Side-chain swaps in an antibody Fv against a PTS sugar transporter

The target was a PTS sugar transporter from Brevibacterium.

Target sequence: MDKAEQIVAGLGGADNIEDIEACITRLRVEITDGSQVDEAALKAAGAFGVVSQGEIVQVVVGPEADILVDDIKDLLP

Starting Fv, numbered sequentially along each chain: VH: EVQLVQSGAEVKKPGASVKVSCKASGYTFTSHDMYWVRQAPGQGLEWIGEISPKFRFPNFNEKFKSRATLTVDTSTSTAYLELSSLRSEDTAVYYCARFSRSSYWGQGTLVTVSS VL: DIQMTQSPSSLSASVGDRVTITCKASQNIYFLVAWFQQKPGKAPKGLIYSANILFSGVPSRFSGSGSGTDFTLTISSLQPEDFATYYCQQLLEYPFTFGQGTKVEIK

Folding the sequences together gives this model.
Amino acid sequence: MDKAEQIVAGLGGADNIEDIEACITRLRVEITDGSQVDEAALKAAGAFGVVSQGEIVQVVVGPEADILVDDIKDLLP
Amino acid sequence: EVQLVQSGAEVKKPGASVKVSCKASGYTFTSHDMYWVRQAPGQGLEWIGEISPKFRFPNFNEKFKSRATLTVDTSTSTAYLELSSLRSEDTAVYYCARFSRSSYWGQGTLVTVSS
Amino acid sequence: DIQMTQSPSSLSASVGDRVTITCKASQNIYFLVAWFQQKPGKAPKGLIYSANILFSGVPSRFSGSGSGTDFTLTISSLQPEDFATYYCQQLLEYPFTFGQGTKVEIK
Repeated sequence: MDKAEQIVAGLGGADNIEDIEACITRLRVEITDGSQVDEAALKAAGAFGVVSQGEIVQVVVGPEADILVDDIKDLLP
Repeated sequence: EVQLVQSGAEVKKPGASVKVSCKASGYTFTSHDMYWVRQAPGQGLEWIGEISPKFRFPNFNEKFKSRATLTVDTSTSTAYLELSSLRSEDTAVYYCARFSRSSYWGQGTLVTVSS
Repeated sequence: DIQMTQSPSSLSASVGDRVTITCKASQNIYFLVAWFQQKPGKAPKGLIYSANILFSGVPSRFSGSGSGTDFTLTISSLQPEDFATYYCQQLLEYPFTFGQGTKVEIK
């Protein structure tokens, strides 16, 4: 799996992602079910940090955050 | 061109509140976080917090969490910092900032807290 | 909180000098550091993000390096407009703490 696919899987799959935005080094993701978020999988996919606050998950990915958001959006229904 | 224009200087007494505005222009307001930083006279920079205008989702330095409120008004492309229960050590210049591959800062807002 | 410690607190240098400022994080922050320049009475200006990437419009005499806990900002040939205070900031986890600053003064 490429990095975008690995991140989607770690976020609980495409159906668990309601919306996503990029910051400088972060993905900010609105998710449906927080219990499906796998922080270990996200770190294995190359995330430097994961912050969960309810239905918002932030994934620290580095300077390619905006490219990754575009790639992730292509994997969503 | 991206611009962040902040409200004017404020003088407050201890125990009062202050609300600083930061009006953004030149970019899609909901596409980037707004960061808030302050600097006491002669001191370094201190991160207060940030807010996602898209999700209306703030994150705070725990030091300020009980007294600070970060909000946005997307219809006017304006971010707000409100700080309550002011103390003399809250005297500082308060900055809003937005970062991408470029760095944009407001001009700063001096808040003076004195009895 | 992650502490960011800058060295030196101040330095004096001449135009044309190579200036090096260091920043040490209290824990691994990978490459998630930014550097800022601030002149008296002015808002800060971003120089570098992600340890070594220049913000748009920043002169190439500025460079950054490091990873993990130890980071360096270098000015290869100091110019008159570079006399300022410099700050590092970690961007790994909240709160996004700054270093205490390094003042670069004319000798």

All structures and effects on binding were computational predictions, and none was measured.

Round 1 tested VH S52→G + F57→W + F99→R. The serine had hydrogen-bonded to target E21 and lain against R28, while VH F57 touched target Q53 and I56, and VH F99 touched target I24. Predicted binding was about the same, and the starting design remained the current lead. The pose shifted, with the tryptophan meeting target E21, R28, E30 and I56, while the glycine made only faint contact and the arginine nothing steady. VH D33 lost its salt bridge to target R28, so gains and losses may have cancelled.

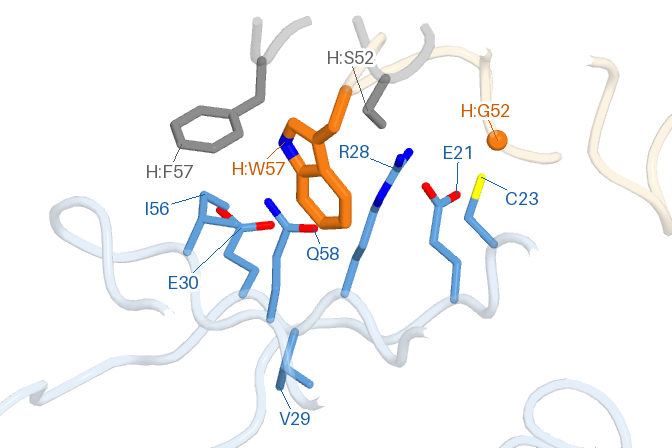
VH F57→W + S52→G near target E21, R28 and I56, with old side chains gray, new ones orange and target residues blue. Dashes in these pictures mark polar contacts in a single prediction; the discussion ignores those that don't recur across predictions.

Round 2 made VH K54→R + F55→M + F99→L. The lysine had paired with target D19 and hydrogen-bonded to the I20 backbone. VH F55 had covered target D19, E21, R28, E30 and I56, and VH F99 had touched target I24. The result was a predicted gain, and the variant became the current lead. The arginine kept the salt bridge but not the backbone bond, the methionine lay across target D19, I20, E21 and R28, and the leucine only grazed I24. VH F57 also reached target R28. A flexible methionine may have helped the loop settle, but no swap could be credited alone.

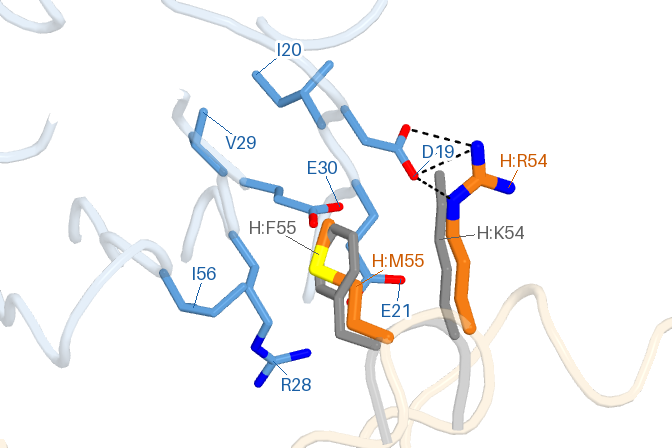
VH F55→M + K54→R beside target D19, I20, E21 and R28.

Round 3 tried VH M55→S, shortening the side chain that spanned target D19, I20, E21 and R28. By the model, this variant was far less likely to bind and was dropped. The serine merely brushed target E21, suggesting that the position needed nonpolar bulk to cover the carbon-rich stems of these mostly charged residues.

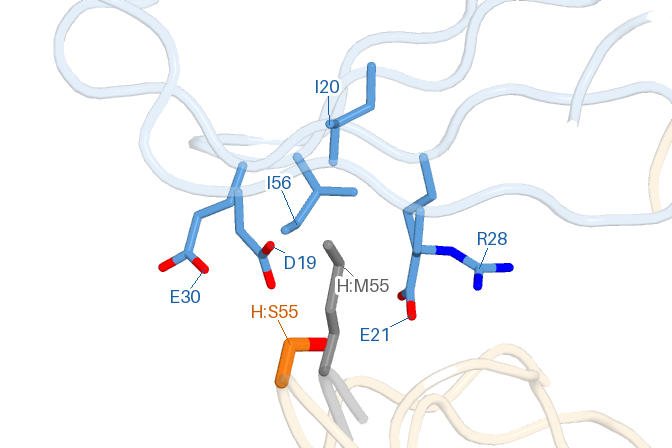
VH M55→S beside target D19, I20, E21 and R28.

In round 4, VL Y94→D replaced a tyrosine that hydrogen-bonded to target R26 and Q58 and rested against R26. A predicted loss followed, and the current lead stood. The aspartate formed a salt bridge with target R26, which apparently could not make up for the ring and the bond to Q58.

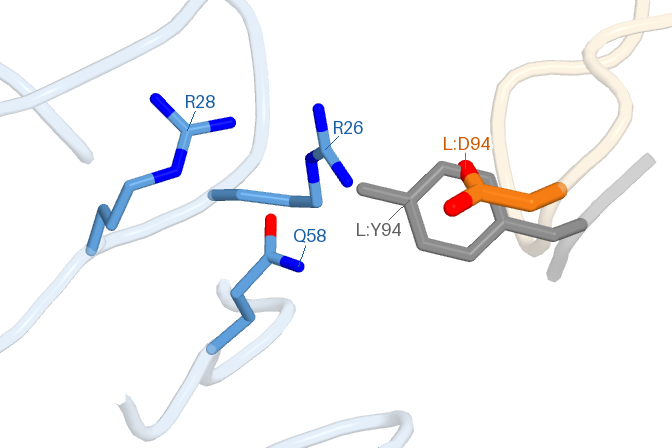
VL Y94→D with target R26, R28 and Q58.

Round 5 combined VH D33→L + VL Y49→M + VL F96→D. The aspartate had paired with target R28 while sitting near the like-charged E21. VL Y49 had touched target I24, and VL F96 target R26. The model rated the variant less likely to bind, and it was set aside. The leucine contacted target E21, C23 and R28, the methionine had no steady partner, and the new aspartate paired with target R26. That pair may not have repaid the loss of the original salt bridge and the aromatic contacts.

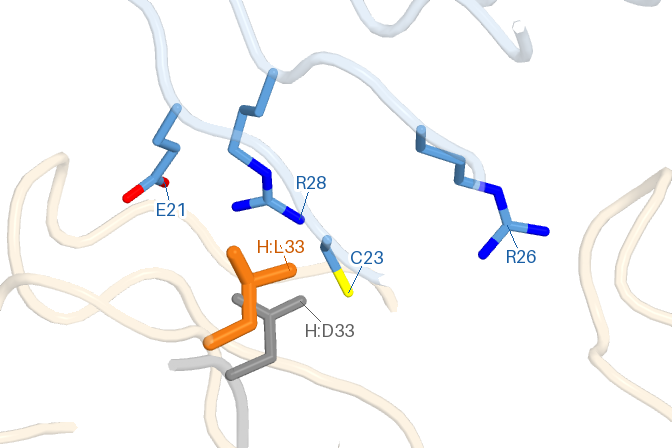
VH D33→L with target E21, C23, R26 and R28.

Round 6 tested VH M55→F + VL Y30→F + VL F31→I. The methionine had covered target D19 to E21 and R28. Both VL rings had touched target F48, with VL F31 also reaching target G62 and P63. Predicted binding hardly moved, and the swaps were not kept. VH F55 added target E30 and I56, VL F30 stayed on target F48, and VL I31 lost target G62. Either large nonpolar side chain seemed acceptable at VH 55.

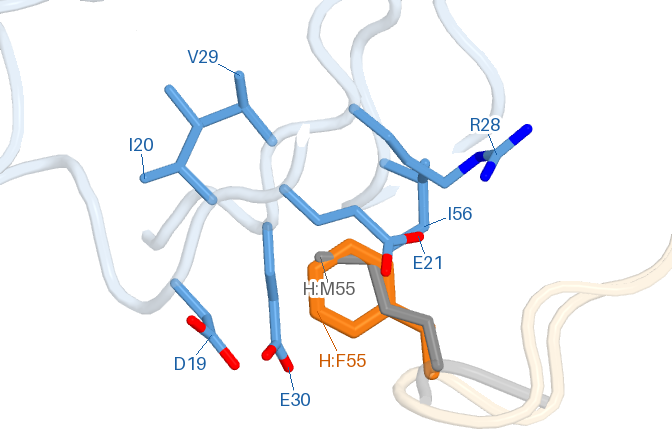
VH M55→F with target D19, E21, R28, E30 and I56.

Round 7 made VL Y94→Q, again replacing the tyrosine bonded to target R26 and Q58. This brought a predicted loss and was discarded. Glutamine can form hydrogen bonds, but here it only skimmed both residues. The longer, rigid tyrosine probably held its polar tip in a better place.

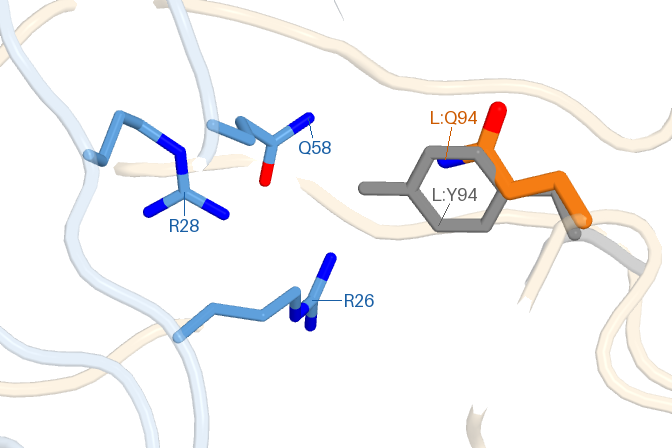
VL Y94→Q with target R26, R28 and Q58.

Round 8 paired VL Y30→F + L32→I. Both old residues had touched target F48, and the leucine also met target T25. The variant was more likely to bind, by the model, and took over as the current lead. The phenylalanine stayed on target F48, while the isoleucine moved to target V60. VL L92 also reached that valine, and VH L99 closed on target I24. A better fit to these nonpolar surfaces was a plausible cause, though neither swap was tested alone.

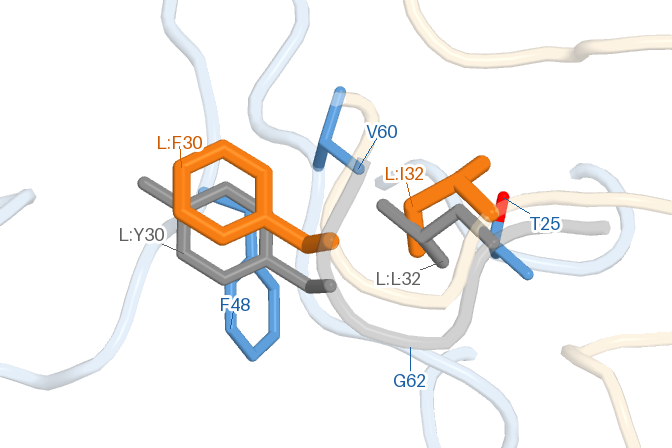
VL L32→I + Y30→F with target T25, F48 and V60.

Round 9 isolated VL F31→I, removing the ring that lay on target F48, G62 and P63. The prediction was essentially unchanged, as was the current lead. The isoleucine held only target F48, but VL I32 now touched that ring too, perhaps compensating.

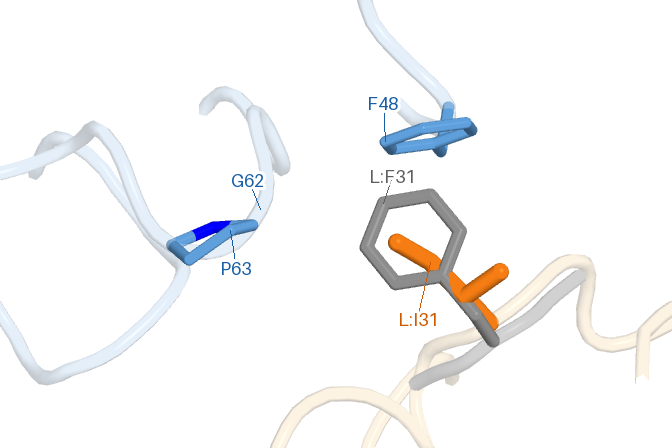
VL F31→I with target F48, G62 and P63.

Round 10 introduced VH M55→N + R101→I. The methionine had covered target D19 to E21, R28 and V29, and the arginine had paired with target D66 and hydrogen-bonded to the P63 backbone. The predicted loss was large, and the variant was dropped. It could not be placed reliably on the target, so its contacts were unknown. A small polar residue at VH 55 had already been costly, and removing the salt bridge may have added to the damage.

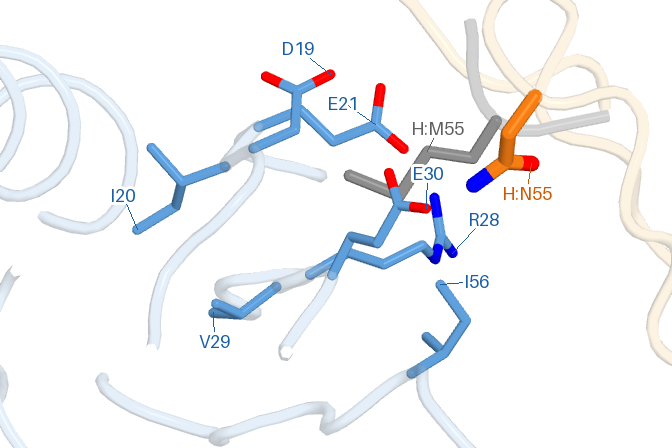
VH M55→N, overlaid on the earlier design's pose, near target D19, E21 and R28.

Round 11 tried VH L99→R + VL Y94→F + VL F96→L. The leucine had touched target I24, the tyrosine had bonded to target R26 and Q58, and the phenylalanine had lain against R26. Binding became less likely in the model, so the current lead stayed. VH R99 contacted target C23 and I24, VL F94 met target R26 and V51 without hydrogen bonds, and VL L96 had no lasting contact. The missing hydroxyl was a likely contributor, in line with the earlier swaps at VL 94, but was not isolated.

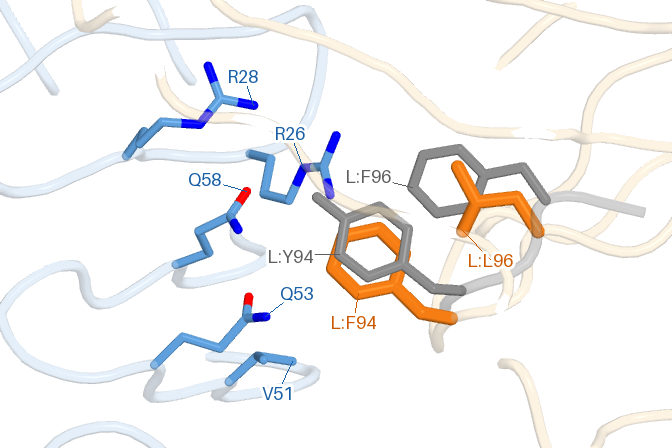
VL Y94→F + F96→L with target R26, V51 and Q58.

In round 12, VH P58→T replaced a proline that had no steady contact with the target. It gave a predicted gain and was carried into the current lead. The threonine formed a backbone hydrogen bond with target Q53, and neighbouring VH F57 gained target Q58, although VL Y49 left target I24. Proline restricts the backbone and lacks an amide hydrogen, so its removal may have let the loop sit more favorably.

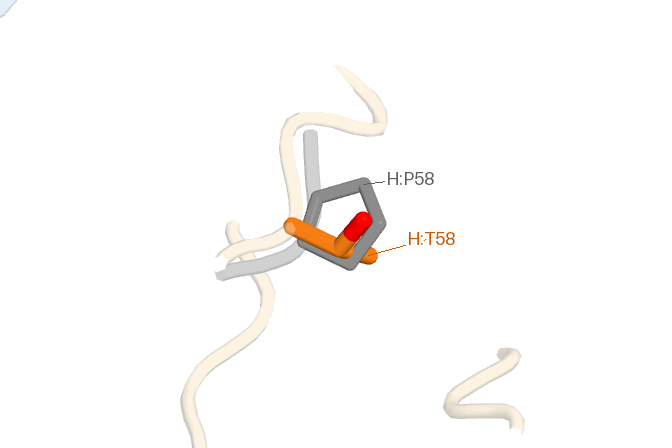
VH P58→T, with no target residue close enough to be drawn.

Round 13 combined VH R54→Y + VH M55→H + VL F30→L. The arginine had paired with target D19, touched E21 and sat near the like-charged K73. The methionine had covered target D19 to E21 and R28, and the phenylalanine target F48. By the model, the variant was far less likely to bind, and it was not kept. No dependable pose emerged to explain this, although losing both the charge at VH 54 and the nonpolar side chain at VH 55 was a plausible cause.

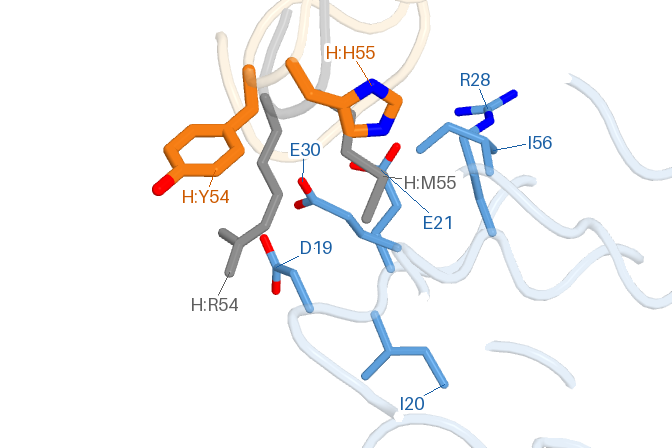
VH M55→H + R54→Y, overlaid on the earlier design's pose, near target D19, E21 and R28.

Round 14 made VL L92→I, at a leucine resting on target F48 and V60. No clear change was predicted, and the leucine was retained. The isoleucine only grazed both residues, while VL I32 gained target T25, which may have evened the balance.

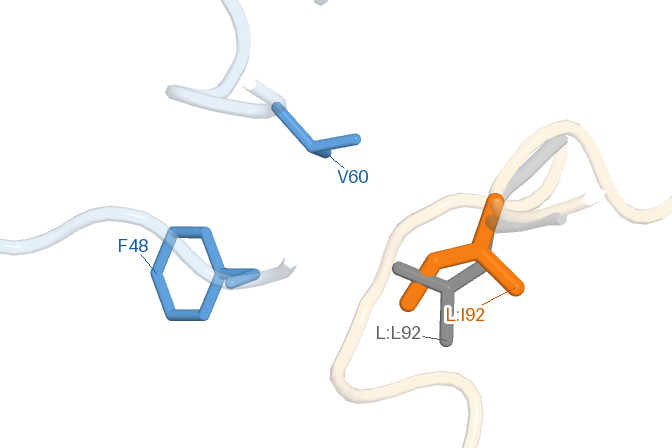
VL L92→I with target F48 and V60.

Round 15 tested VH S52→H + VH R54→N + VL S50→D. VH S52 had hydrogen-bonded to target E21, VH R54 had paired with target D19, and VL S50 had touched target P63. A predicted loss left the current lead in place. The histidine lay on target R28, the asparagine hydrogen-bonded to D19, and the aspartate met T25 and P63. The likely cost was a thinner polar network, since the E21 bond and D19 salt bridge disappeared, along with the links from VH Y35 and E50 to target R26.

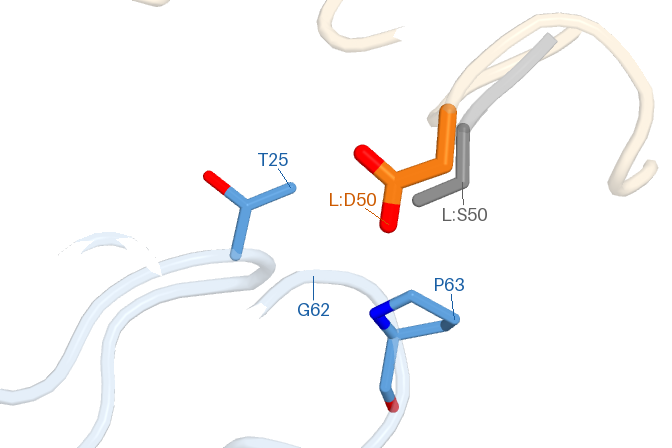
VL S50→D with target T25, G62 and P63.

Round 16 tried VL N52→D, at a residue without a steady target partner. Predicted binding stayed level, and the swap was not adopted. The aspartate also found no partner, so its charge was probably too distant to matter.

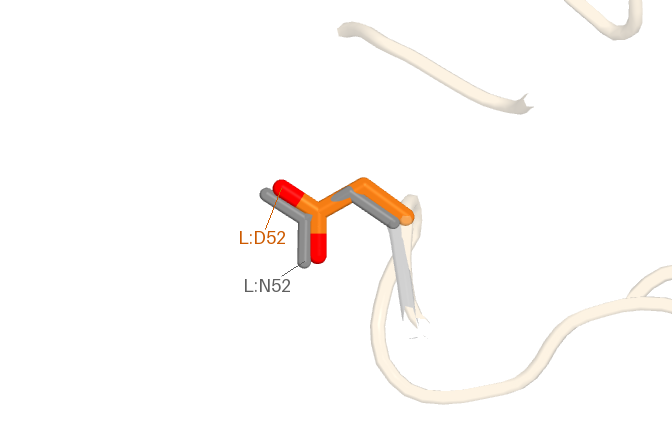
VL N52→D, with no target residue near enough to be shown.

Round 17 introduced VH Y35→F + VL L91→V + VL L92→I. The tyrosine had touched target C23 and hydrogen-bonded to R26, VL L91 had brushed target T25, and VL L92 had rested on target F48 and V60. The model found binding about equally likely, and the current lead stood. The phenylalanine traded the bond for contact with target I24, possibly an even exchange, and both VL positions kept their partners.

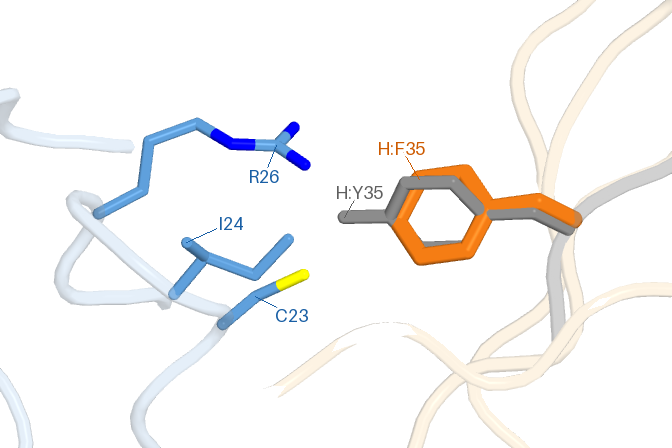
VH Y35→F with target C23, I24 and R26.

Round 18 paired VH F57→H + VL F31→I. The VH ring had covered target R28, Q53, I56 and Q58, and the VL ring target F48, G62 and P63. The predicted effect was neutral, and neither swap was kept. The histidine touched target I56 and hydrogen-bonded to Q53, perhaps offsetting the bond that VH T58 lost there. The isoleucine again held only target F48.

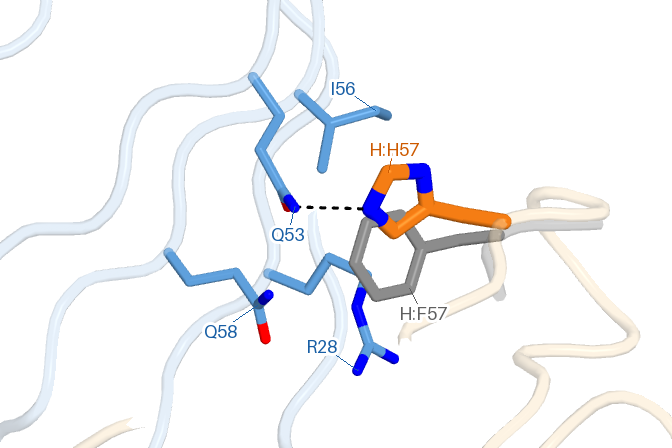
VH F57→H with target R28, Q53, I56 and Q58.

The best design overall came from round 12 and carried VH K54→R + F55→M + P58→T + F99→L and VL Y30→F + L32→I. By the model, it was far more likely to bind than the starting Fv, and its interface was predicted with confidence.

Final sequence: VH: EVQLVQSGAEVKKPGASVKVSCKASGYTFTSHDMYWVRQAPGQGLEWIGEISPRMRFTNFNEKFKSRATLTVDTSTSTAYLELSSLRSEDTAVYYCARLSRSSYWGQGTLVTVSS VL: DIQMTQSPSSLSASVGDRVTITCKASQNIFFIVAWFQQKPGKAPKGLIYSANILFSGVPSRFSGSGSGTDFTLTISSLQPEDFATYYCQQLLEYPFTFGQGTKVEIK

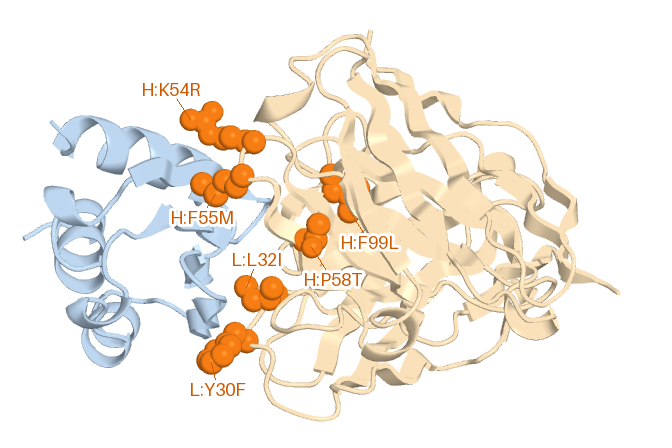
The final complex, with the target pale blue, the binder pale orange and side chains that differ from the start as orange spheres.

Taken together, the predictions favored a large nonpolar side chain, methionine or phenylalanine, at VH 55 over target D19 to E21 and R28, and tyrosine at VL 94 to bond with target R26 and Q58. Threonine was preferred to proline at VH 58. The best design also matched charges, with arginines at VH 54 and 101 facing target D19 and D66, and acidic residues at VH 33 and 50 facing the target's R26 and R28 pair, although none was changed alone. Nonpolar residues at VL 30, 31, 32 and 92 covered target F48, V60 and P63, with isoleucine tolerated at VL 31 and 92. The predictions argued against serine at VH 55, aspartate or glutamine at VL 94, and combinations that made VH 55 polar or removed the charge at VH 33, 54 or 101.